The target is the bacterial biotin carboxyl carrier protein of acetyl-CoA carboxylase.

Target sequence: MEMEQLREIIKLLKDEGLTEITLSDGDERITVKREVGTTVVAPAATNAPASGPTAPPEEPGTFSLAAPLVGTLFRRLTPEDDPFVSPGDIVSAGDTVCIIEAMKVMNEIKAETSGRVRRVLVEDGDAVEFGQALIVFEAL

Starting minibinder sequence: NRELRRAKRLLERLKDYSVASVEIVKRIEKKRFEKKIAKAAAGGSKESRRRAKELRRTLKIVMRMFKKLIKELRANQ

Predicted complex (target, then binder):
Amino acid sequence: MEMEQLREIIKLLKDEGLTEITLSDGDERITVKREVGTTVVAPAATNAPASGPTAPPEEPGTFSLAAPLVGTLFRRLTPEDDPFVSPGDIVSAGDTVCIIEAMKVMNEIKAETSGRVRRVLVEDGDAVEFGQALIVFEAL
Amino acid sequence: NRELRRAKRLLERLKDYSVASVEIVKRIEKKRFEKKIAKAAAGGSKESRRRAKELRRTLKIVMRMFKKLIKELRANQ
Repeated sequence: MEMEQLREIIKLLKDEGLTEITLSDGDERITVKREVGTTVVAPAATNAPASGPTAPPEEPGTFSLAAPLVGTLFRRLTPEDDPFVSPGDIVSAGDTVCIIEAMKVMNEIKAETSGRVRRVLVEDGDAVEFGQALIVFEAL
Repeated sequence: NRELRRAKRLLERLKDYSVASVEIVKRIEKKRFEKKIAKAAAGGSKESRRRAKELRRTLKIVMRMFKKLIKELRANQ
């Protein structure tokens, strides 16, 4: 494993507030862990789960594209451009729908299947988290 | 040329990015131009054909600019 990869993982840990990353490479194992001391008492006391998993049911015939990584979202290459996709647009599998930039690396996000864009849940410059819904599509 | 000015600004921002990222943007830009060229070529009018020809020339220049940036970024690594 290369030092550059390790440094990127450490930056991701710091930037995302992760508590533990384990990395194995041959006979070596590296665990990077930090204490979540600021939340140890609060999670038990705050009743954050009292809201529950409240993601509303998706509308029938729709599906969402989720962020595959953490970063800054861009709907277009430049501010002067139209967005890659807009509500009402029809996309095919493999079409670019947005870009997520992390640590000066751009990650092209492509539609997984064909569909019509129902809603775009994000805007340029938004910070997005792993698994965050980005775009809602209608099945064709 | 508005498209050329846009490309210059985009490439200036890309100087701080990885070669892989610049390759991605280059591919996206090529597709964007090809779509515009196809739309203009389908128009059938004299003005539409002139625009398609202008867009093809601009694409060639822009792709050359991307190739130059990628070469420079690789030389610095």

Every effect described here rests on a model's assessment of the interface, so structures and outcomes alike are computed, not measured.

## Mutant 1: Arg6Glu and Arg13Tyr

Do Arg6Glu and Arg13Tyr, in the binder's first helix, make the modelled association less stable?

Prediction: Yes, far less stable, and the starting design stays. Binder Arg6 forms a salt bridge with target Asp81, while Arg13 only grazes target Thr78 and Pro79. The mutant cannot be placed reliably on the target. Glutamate may repel Asp81, though the tyrosine could also contribute.

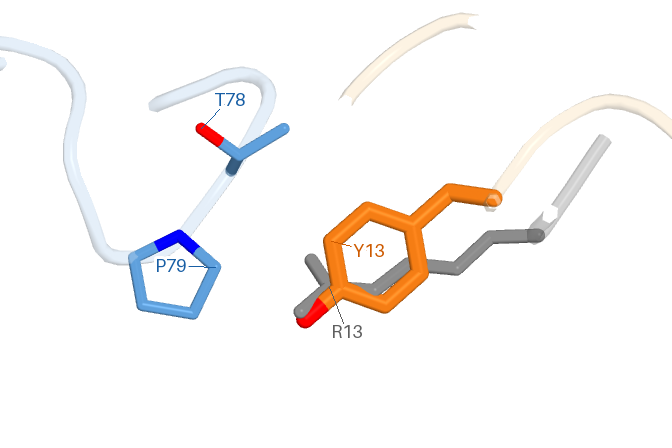
Arg13Tyr near target Thr78 and Pro79, with the old side chain gray, the new one orange and target residues blue. These views use one predicted model apiece and draw its polar contacts as dashes; the text counts only contacts that most of the models share.

## Mutant 2: Ser18Pro and Ile28Leu

Is Ser18Pro in the binder's loop, with Ile28Leu in its second helix, predicted to be affinity-enhancing, affinity-reducing or neutral?

Prediction: Affinity-enhancing, and both substitutions carry forward. Pro18 rests against target Lys104, which serine only brushes. Leu28 keeps isoleucine's contacts with target Leu77 and Glu108 and adds Phe84, Thr96 and Ile99, suggesting that its shape better suits this largely hydrophobic patch.

Elsewhere, binder Ser21 gains a hydrogen bond to the backbone of target Lys104, and binder Arg32 pairs with target Asp81, although binder Leu14 and Glu29 lose some packing.

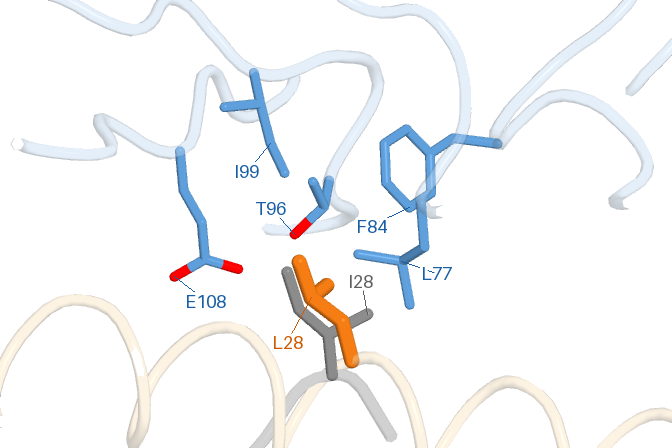
Ile28Leu among target Leu77, Phe84, Thr96, Ile99 and Glu108.

## Mutant 3: Ser21Asp and Val25Phe

Do Ser21Asp and Val25Phe, both in the second helix, tend to improve or spoil predicted binding?

Prediction: They spoil it badly, leaving no dependable docking arrangement. Binder Ser21 hydrogen-bonds to the target backbone at Lys104 and Met106, and Val25 sits against target Leu77 and Met106. Aspartate lacks serine's donor hydroxyl, and phenylalanine may be too bulky for valine's space.

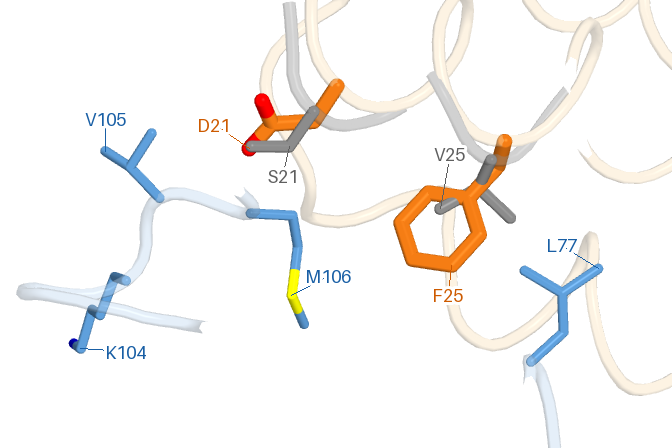
Ser21Asp and Val25Phe beside target Leu77, Lys104, Val105 and Met106.

## Mutant 4: Glu29Ala and Lys35Arg

What is the expected binding outcome of Glu29Ala and Lys35Arg, further along the second helix?

Prediction: Probably diminished binding. Position 29 only skims target Leu77 with either side chain, and Arg35 loses lysine's faint touch on target Phe84. Binder Ile24 gains packing on target Met106, but binder Arg6 loses its salt bridge to target Asp81. That indirect loss may matter more than either local change.

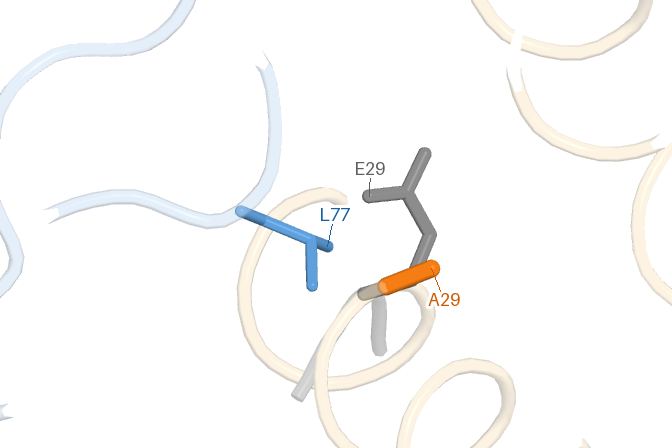
Glu29Ala beside target Leu77.

## Mutant 5: Arg9Lys and Tyr17Trp

Is Arg9Lys in the first helix, with Tyr17Trp in the loop, predicted to improve on the best design so far?

Prediction: No, a large step backward, with the binder's placement uncertain. Arg9 pairs with target Glu80. Tyr17 hydrogen-bonds to target Glu101 and lies against Glu101, Lys104 and Met106. Both substitutions look conservative, but lysine has less reach and tryptophan is larger and has no hydroxyl, so either could upset the fit.

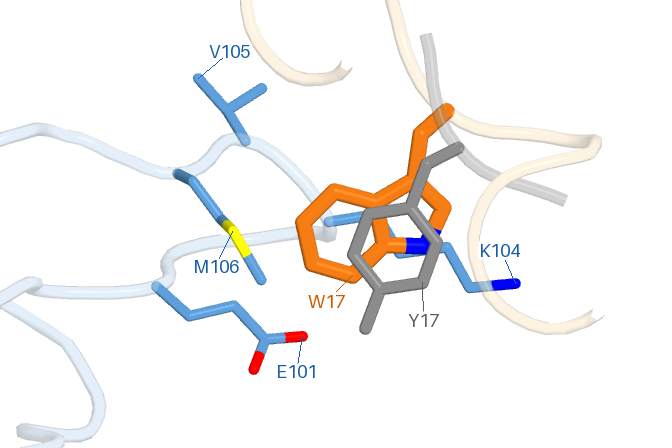
Tyr17Trp beside target Glu101, Lys104, Val105 and Met106.

## Mutant 6: Arg6Leu and Pro18Leu

Do Arg6Leu in the first helix and Pro18Leu in the loop destabilize the modelled complex?

Prediction: Yes, greatly, and no trustworthy bound structure emerges. Leucine cannot reproduce Arg6's hydrogen bond to target Thr78 or its salt bridge to Asp81. Replacing Pro18, which leans on target Lys104, may also loosen the loop.

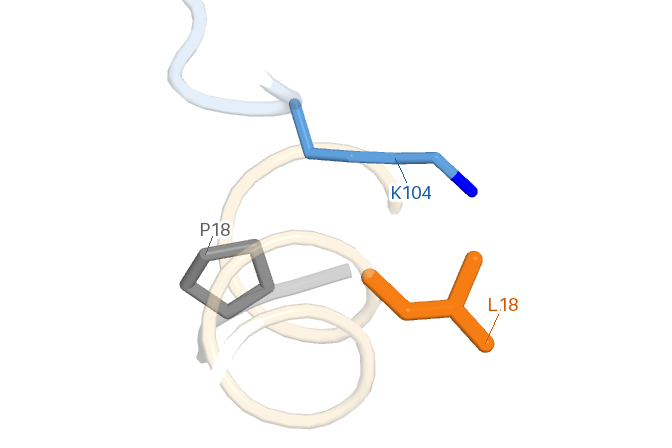
Pro18Leu near target Lys104, with the mutant laid onto the earlier design's pose.

## Mutant 7: Arg9Ala and Leu28Lys

Should Arg9Ala with Leu28Lys be expected to enhance affinity, reduce it or leave it alone?

Prediction: Strongly affinity-reducing, with no clear binding mode. Alanine removes the first-helix charge that pairs with target Glu80. In the second helix, lysine brings a charge to where Leu28 meets target Leu77, Phe84 and Ile99, and burying it there is probably costly.

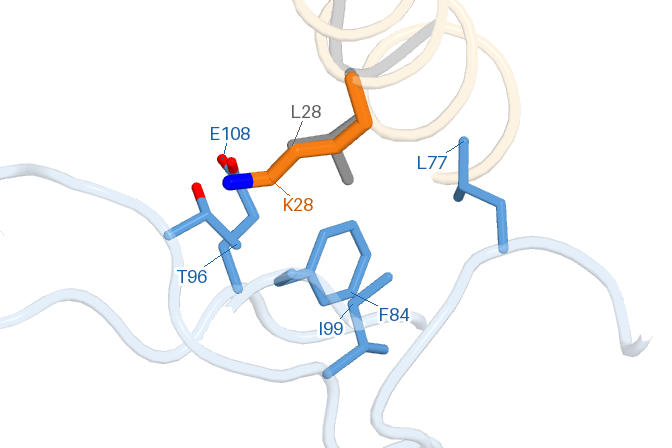
Leu28Lys overlaid on the earlier design's pose, with target Leu77, Phe84, Thr96, Ile99 and Glu108.

## Mutant 8: Pro18Ser and Arg27Asp

Do Pro18Ser in the loop and Arg27Asp in the second helix help or harm predicted binding?

Prediction: They harm it severely. Arg27 forms a salt bridge with target Glu108 despite lying near target Lys110, whereas the short, acidic Asp27 holds on to neither. Ser18 only brushes target Lys104, and binder Ser21 loses its hydrogen bond to that residue's backbone. Binder Glu29 regains packing on target Leu77, apparently too little to compensate.

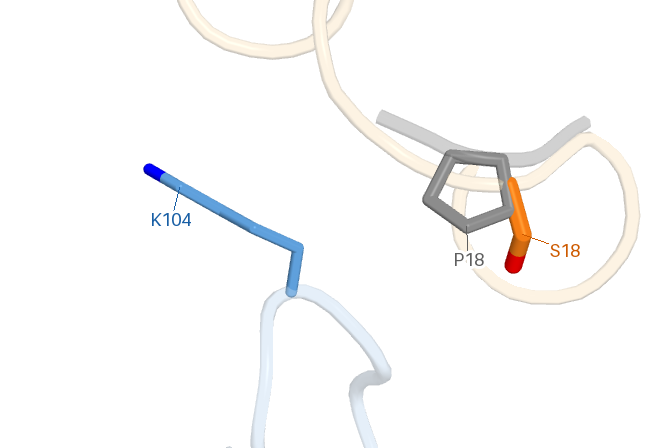
Pro18Ser beside target Lys104.

## Mutant 9: Lys39Arg and Met65Glu

What should we expect from Lys39Arg in the second helix and Met65Glu in the third?

Prediction: Probably improved binding, and both substitutions join the best design so far. Neither position touches the target consistently before or after the change, so the contacts do not explain the gain.

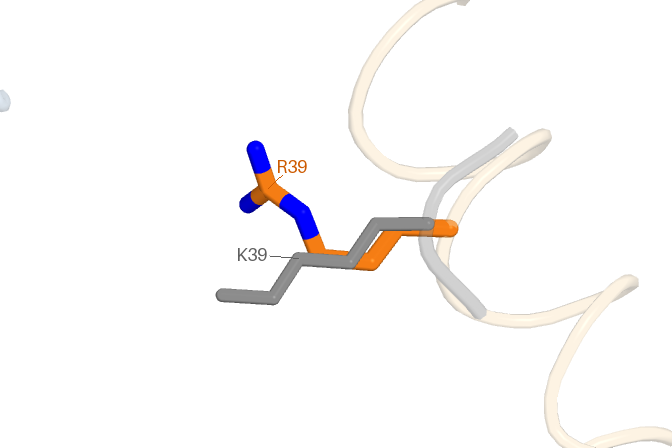
Lys39Arg, with no target residue close enough to draw.

## Mutant 10: Ile24Leu and Arg32Val

Are Ile24Leu and Arg32Val, both in the second helix, predicted to beat the best design so far?

Prediction: Yes, an improvement, and both carry forward. Ile24 rests on target Glu108, while Leu24 extends along the strand over Met106, Asn107 and Glu108. Val32 gives up arginine's salt bridge to target Asp81 and makes only glancing contact.

Binder Leu10 and Val25 gain packing on target Leu77, while binder Arg6 loses its hydrogen bond to target Thr78 and binder Leu28 its packing on target Phe84. Broader coverage of the strand may outweigh these losses, but neither substitution is tested alone.

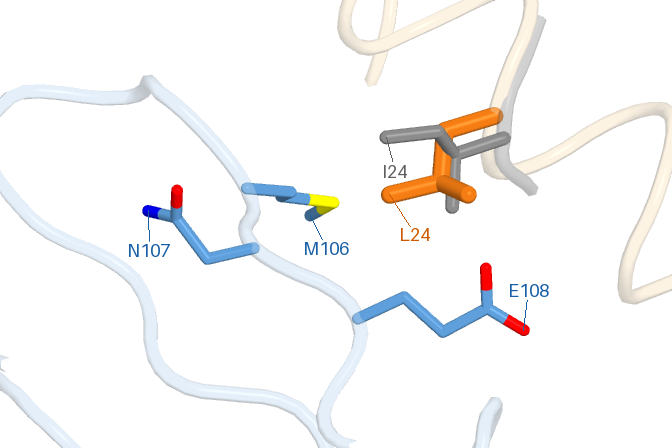
Ile24Leu against target Met106, Asn107 and Glu108.

## Mutant 11: Glu3Arg and Phe33Gln

Do Glu3Arg in the first helix and Phe33Gln in the second make the computed association less stable?

Prediction: Yes, much less stable, and the binder has no well-defined position. The contacts offer little explanation: Glu3 sits near the like-charged target Asp81, so arginine looks suitable, and Phe33 has no lasting contact with the target. Perhaps the phenylalanine supports the binder's own fold.

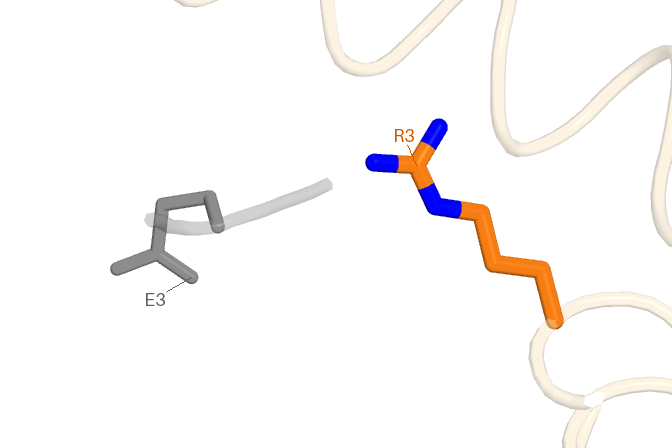
Glu3Arg superimposed on the earlier design's pose, with no target residue near enough to show.

## Mutant 12: Ser21Thr and Arg27Glu

Is the second-helix pair Ser21Thr and Arg27Glu enhancing, reducing or neutral for predicted affinity?

Prediction: Sharply affinity-reducing. Thr21 keeps the hydrogen bond to the target backbone at Lys104 but loses the one at Met106, possibly because of its extra methyl group. Glu27 forfeits the salt bridge to target Glu108. Binder Asp16 gains a backbone hydrogen bond to target Lys104, but binder Tyr17 and Pro18 lose their packing on target Met106 and Lys104, respectively.

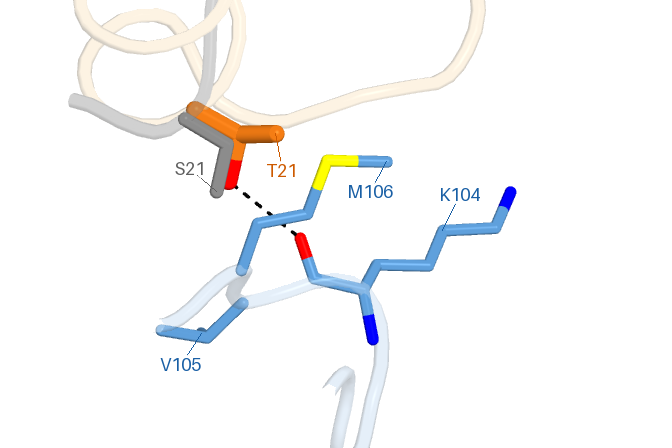
Ser21Thr beside target Lys104, Val105 and Met106.

## Mutant 13: Glu3Arg and Glu29Tyr

Does Glu3Arg, paired now with Glu29Tyr in the second helix, tend to improve or spoil modelled binding?

Prediction: It tends to spoil it. Both substitutions remove a negative charge near target Asp81, yet Arg3 finds no stable partner and Tyr29 simply keeps glutamate's contact with target Leu77. Meanwhile, binder Arg6 loses its packing on target Thr78 and Asp81, along with the Asp81 salt bridge, which may outweigh any relief from repulsion.

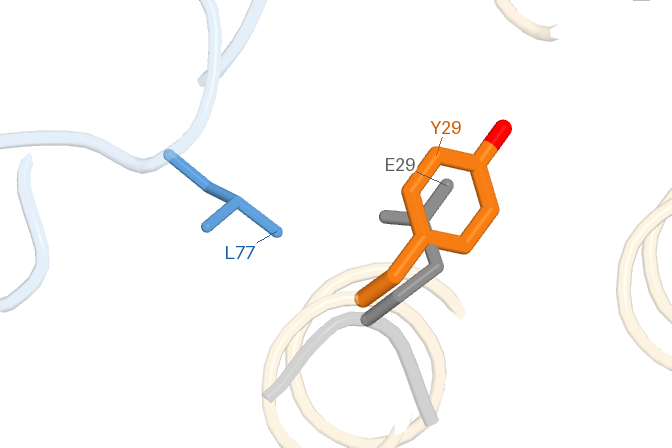
Glu29Tyr against target Leu77.

## Mutant 14: Leu14Ser and Glu29Pro

How is binding expected to respond to Leu14Ser in the first helix and Glu29Pro in the second?

Prediction: Probably greatly diminished binding, with no convincing complex. Leu14 only grazes target Met106, and Glu29 lies against target Leu77. The damage may be within the binder, since proline interrupts a helix's hydrogen bonding and serine cannot match leucine's hydrophobic packing.

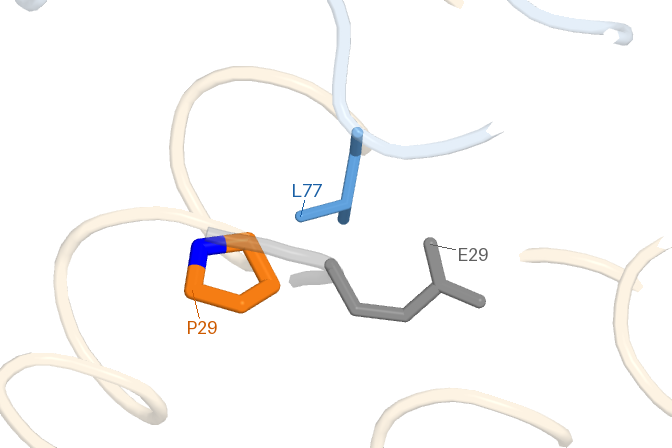
Glu29Pro near target Leu77, with the mutant placed on the earlier design's pose.

## Mutant 15: Leu10Phe and Arg39Tyr

Is Leu10Phe with Arg39Tyr a predicted improvement on the best design so far?

Prediction: No, a long step backward. In the first helix, Phe10 meets target Leu77 and Thr78 as leucine does, adding bulk but no partners. In the second, Arg39 by now forms a salt bridge with target Asp82, which tyrosine loses. That loss plausibly contributes, though the larger ring at position 10 may too.

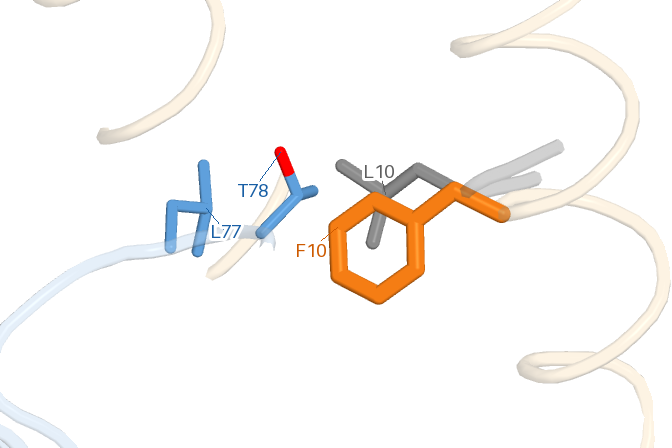
Leu10Phe against target Leu77 and Thr78.

## Mutant 16: Tyr17Arg and Pro18Glu

Do the loop substitutions Tyr17Arg and Pro18Glu weaken the modelled association?

Prediction: Yes, by a wide margin. Arg17 makes a salt bridge with target Glu101 but loses tyrosine's packing on Glu101 and Met106, and Glu18 scarcely reaches target Lys104. Binder Leu28 regains target Phe84, but binder Ser21 loses its bond to the target's Lys104 backbone and binder Val25 pulls away from target Leu77 and Met106. Complementary charge seems a poor replacement for close fit here.

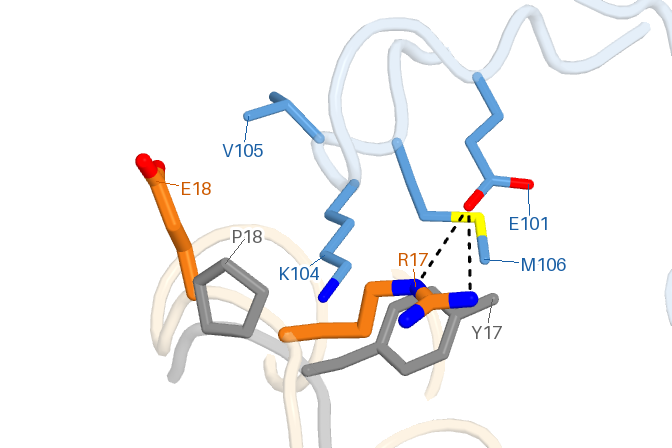
Tyr17Arg and Pro18Glu beside target Glu101, Lys104, Val105 and Met106.

## Mutant 17: Tyr17Phe and Arg39Lys

How would you classify the expected effect of Tyr17Phe with Arg39Lys on affinity?

Prediction: Affinity-reducing. In the loop, Phe17 preserves the ring's packing on target Glu101, Lys104 and Met106 but lacks the hydroxyl that bonds to Glu101. In the second helix, Lys39 does not keep arginine's salt bridge to target Asp82. Either lost polar contact could account for the decline.

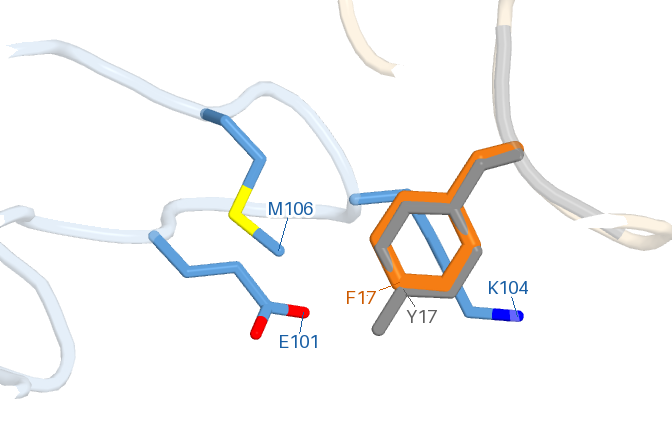
Tyr17Phe against target Glu101, Lys104 and Met106.

## Mutant 18: Ser21Ile and Lys31Leu

Do Ser21Ile and Lys31Leu, in the second helix, make predicted binding better or worse?

Prediction: Far worse, and where the binder sits becomes unclear. Isoleucine has no hydroxyl to bond with the target backbone at Lys104 and Met106, and may crowd it. Leucine cannot replace Lys31's salt bridge to target Glu108.

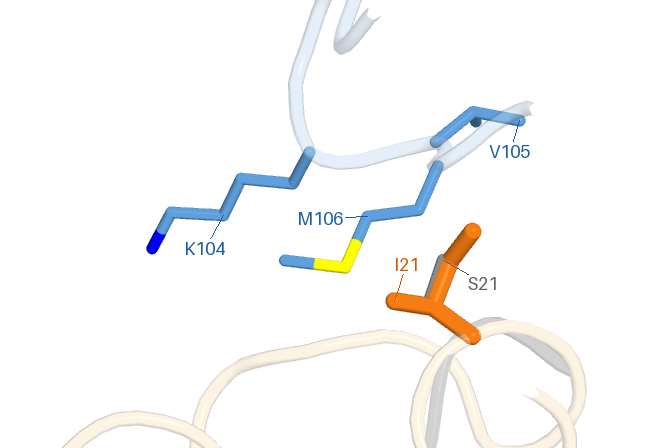
Ser21Ile laid onto the earlier design's pose, beside target Lys104, Val105 and Met106.

## Mutant 19: Leu14Ala and Leu28Glu

What binding outcome is expected from Leu14Ala in the first helix and Leu28Glu in the second?

Prediction: Probably much weaker binding, with no reliable orientation on the target. Leu28 nestles among target Leu77, Thr96, Ile99 and Glu108, where glutamate would likely face both burial and charge repulsion. Leu14 touches target Met106 only lightly, but shortening it could disturb the binder's own packing.

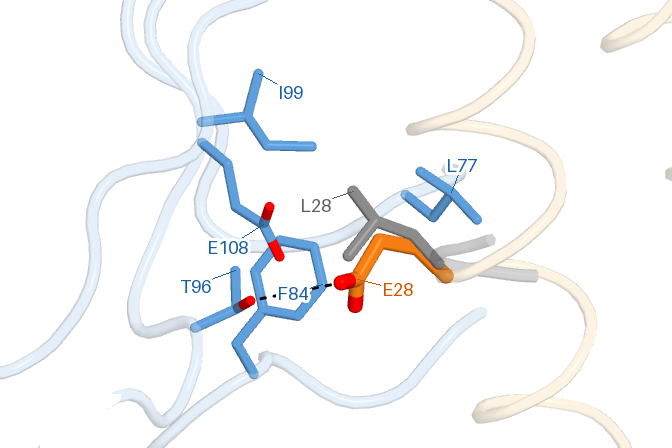
Leu28Glu among target Leu77, Phe84, Thr96, Ile99 and Glu108.

## What this target wants

The best design overall is mutant 10, which has a confidently modelled interface and is predicted to bind far better than the start. It carries Ser18Pro, Ile24Leu, Ile28Leu, Arg32Val, Lys39Arg and Met65Glu.

Final sequence: NRELRRAKRLLERLKDYPVASVELVKRLEKKVFEKKIARAAAGGSKESRRRAKELRRTLKIVMREFKKLIKELRANQ

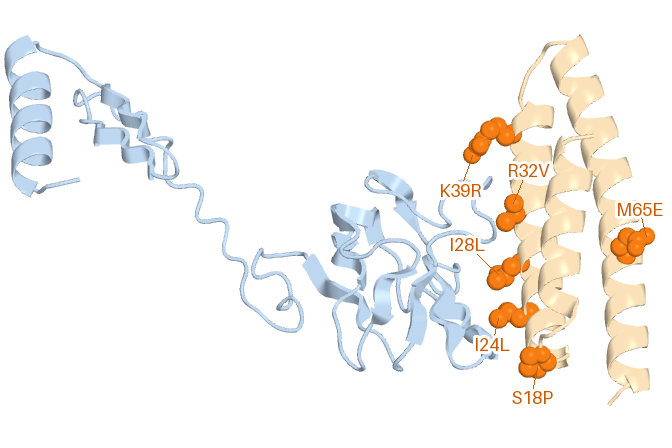
The final complex, with the target pale blue, the binder pale orange and side chains that differ from the start as orange spheres.

Because the substitutions come in pairs, preferences at single positions are inferences. The predictions favor a nonpolar center, with binder Leu10, Leu24, Val25 and Leu28 covering the target surface around Leu77, Ile99 and Met106. Beside it, they favor a precise fit: tyrosine at binder position 17 offers target Glu101 both a ring and a hydroxyl, proline at 18 rests on target Lys104, and a small serine at 21 bonds to the target backbone.

Around the edge, the predictions favor long, positive side chains facing the target's acids. Binder Arg6 and Lys36 pair with target Asp81, Arg9 with target Glu80, Arg39 with target Asp82, and Arg27 and Lys31 with target Glu108.

The changes they suggest avoiding in the binder are a charge at 28, an acid at 6 or 27, a side chain larger than serine at 21, proline within the second helix, and trading the loop's close packing for extra charge.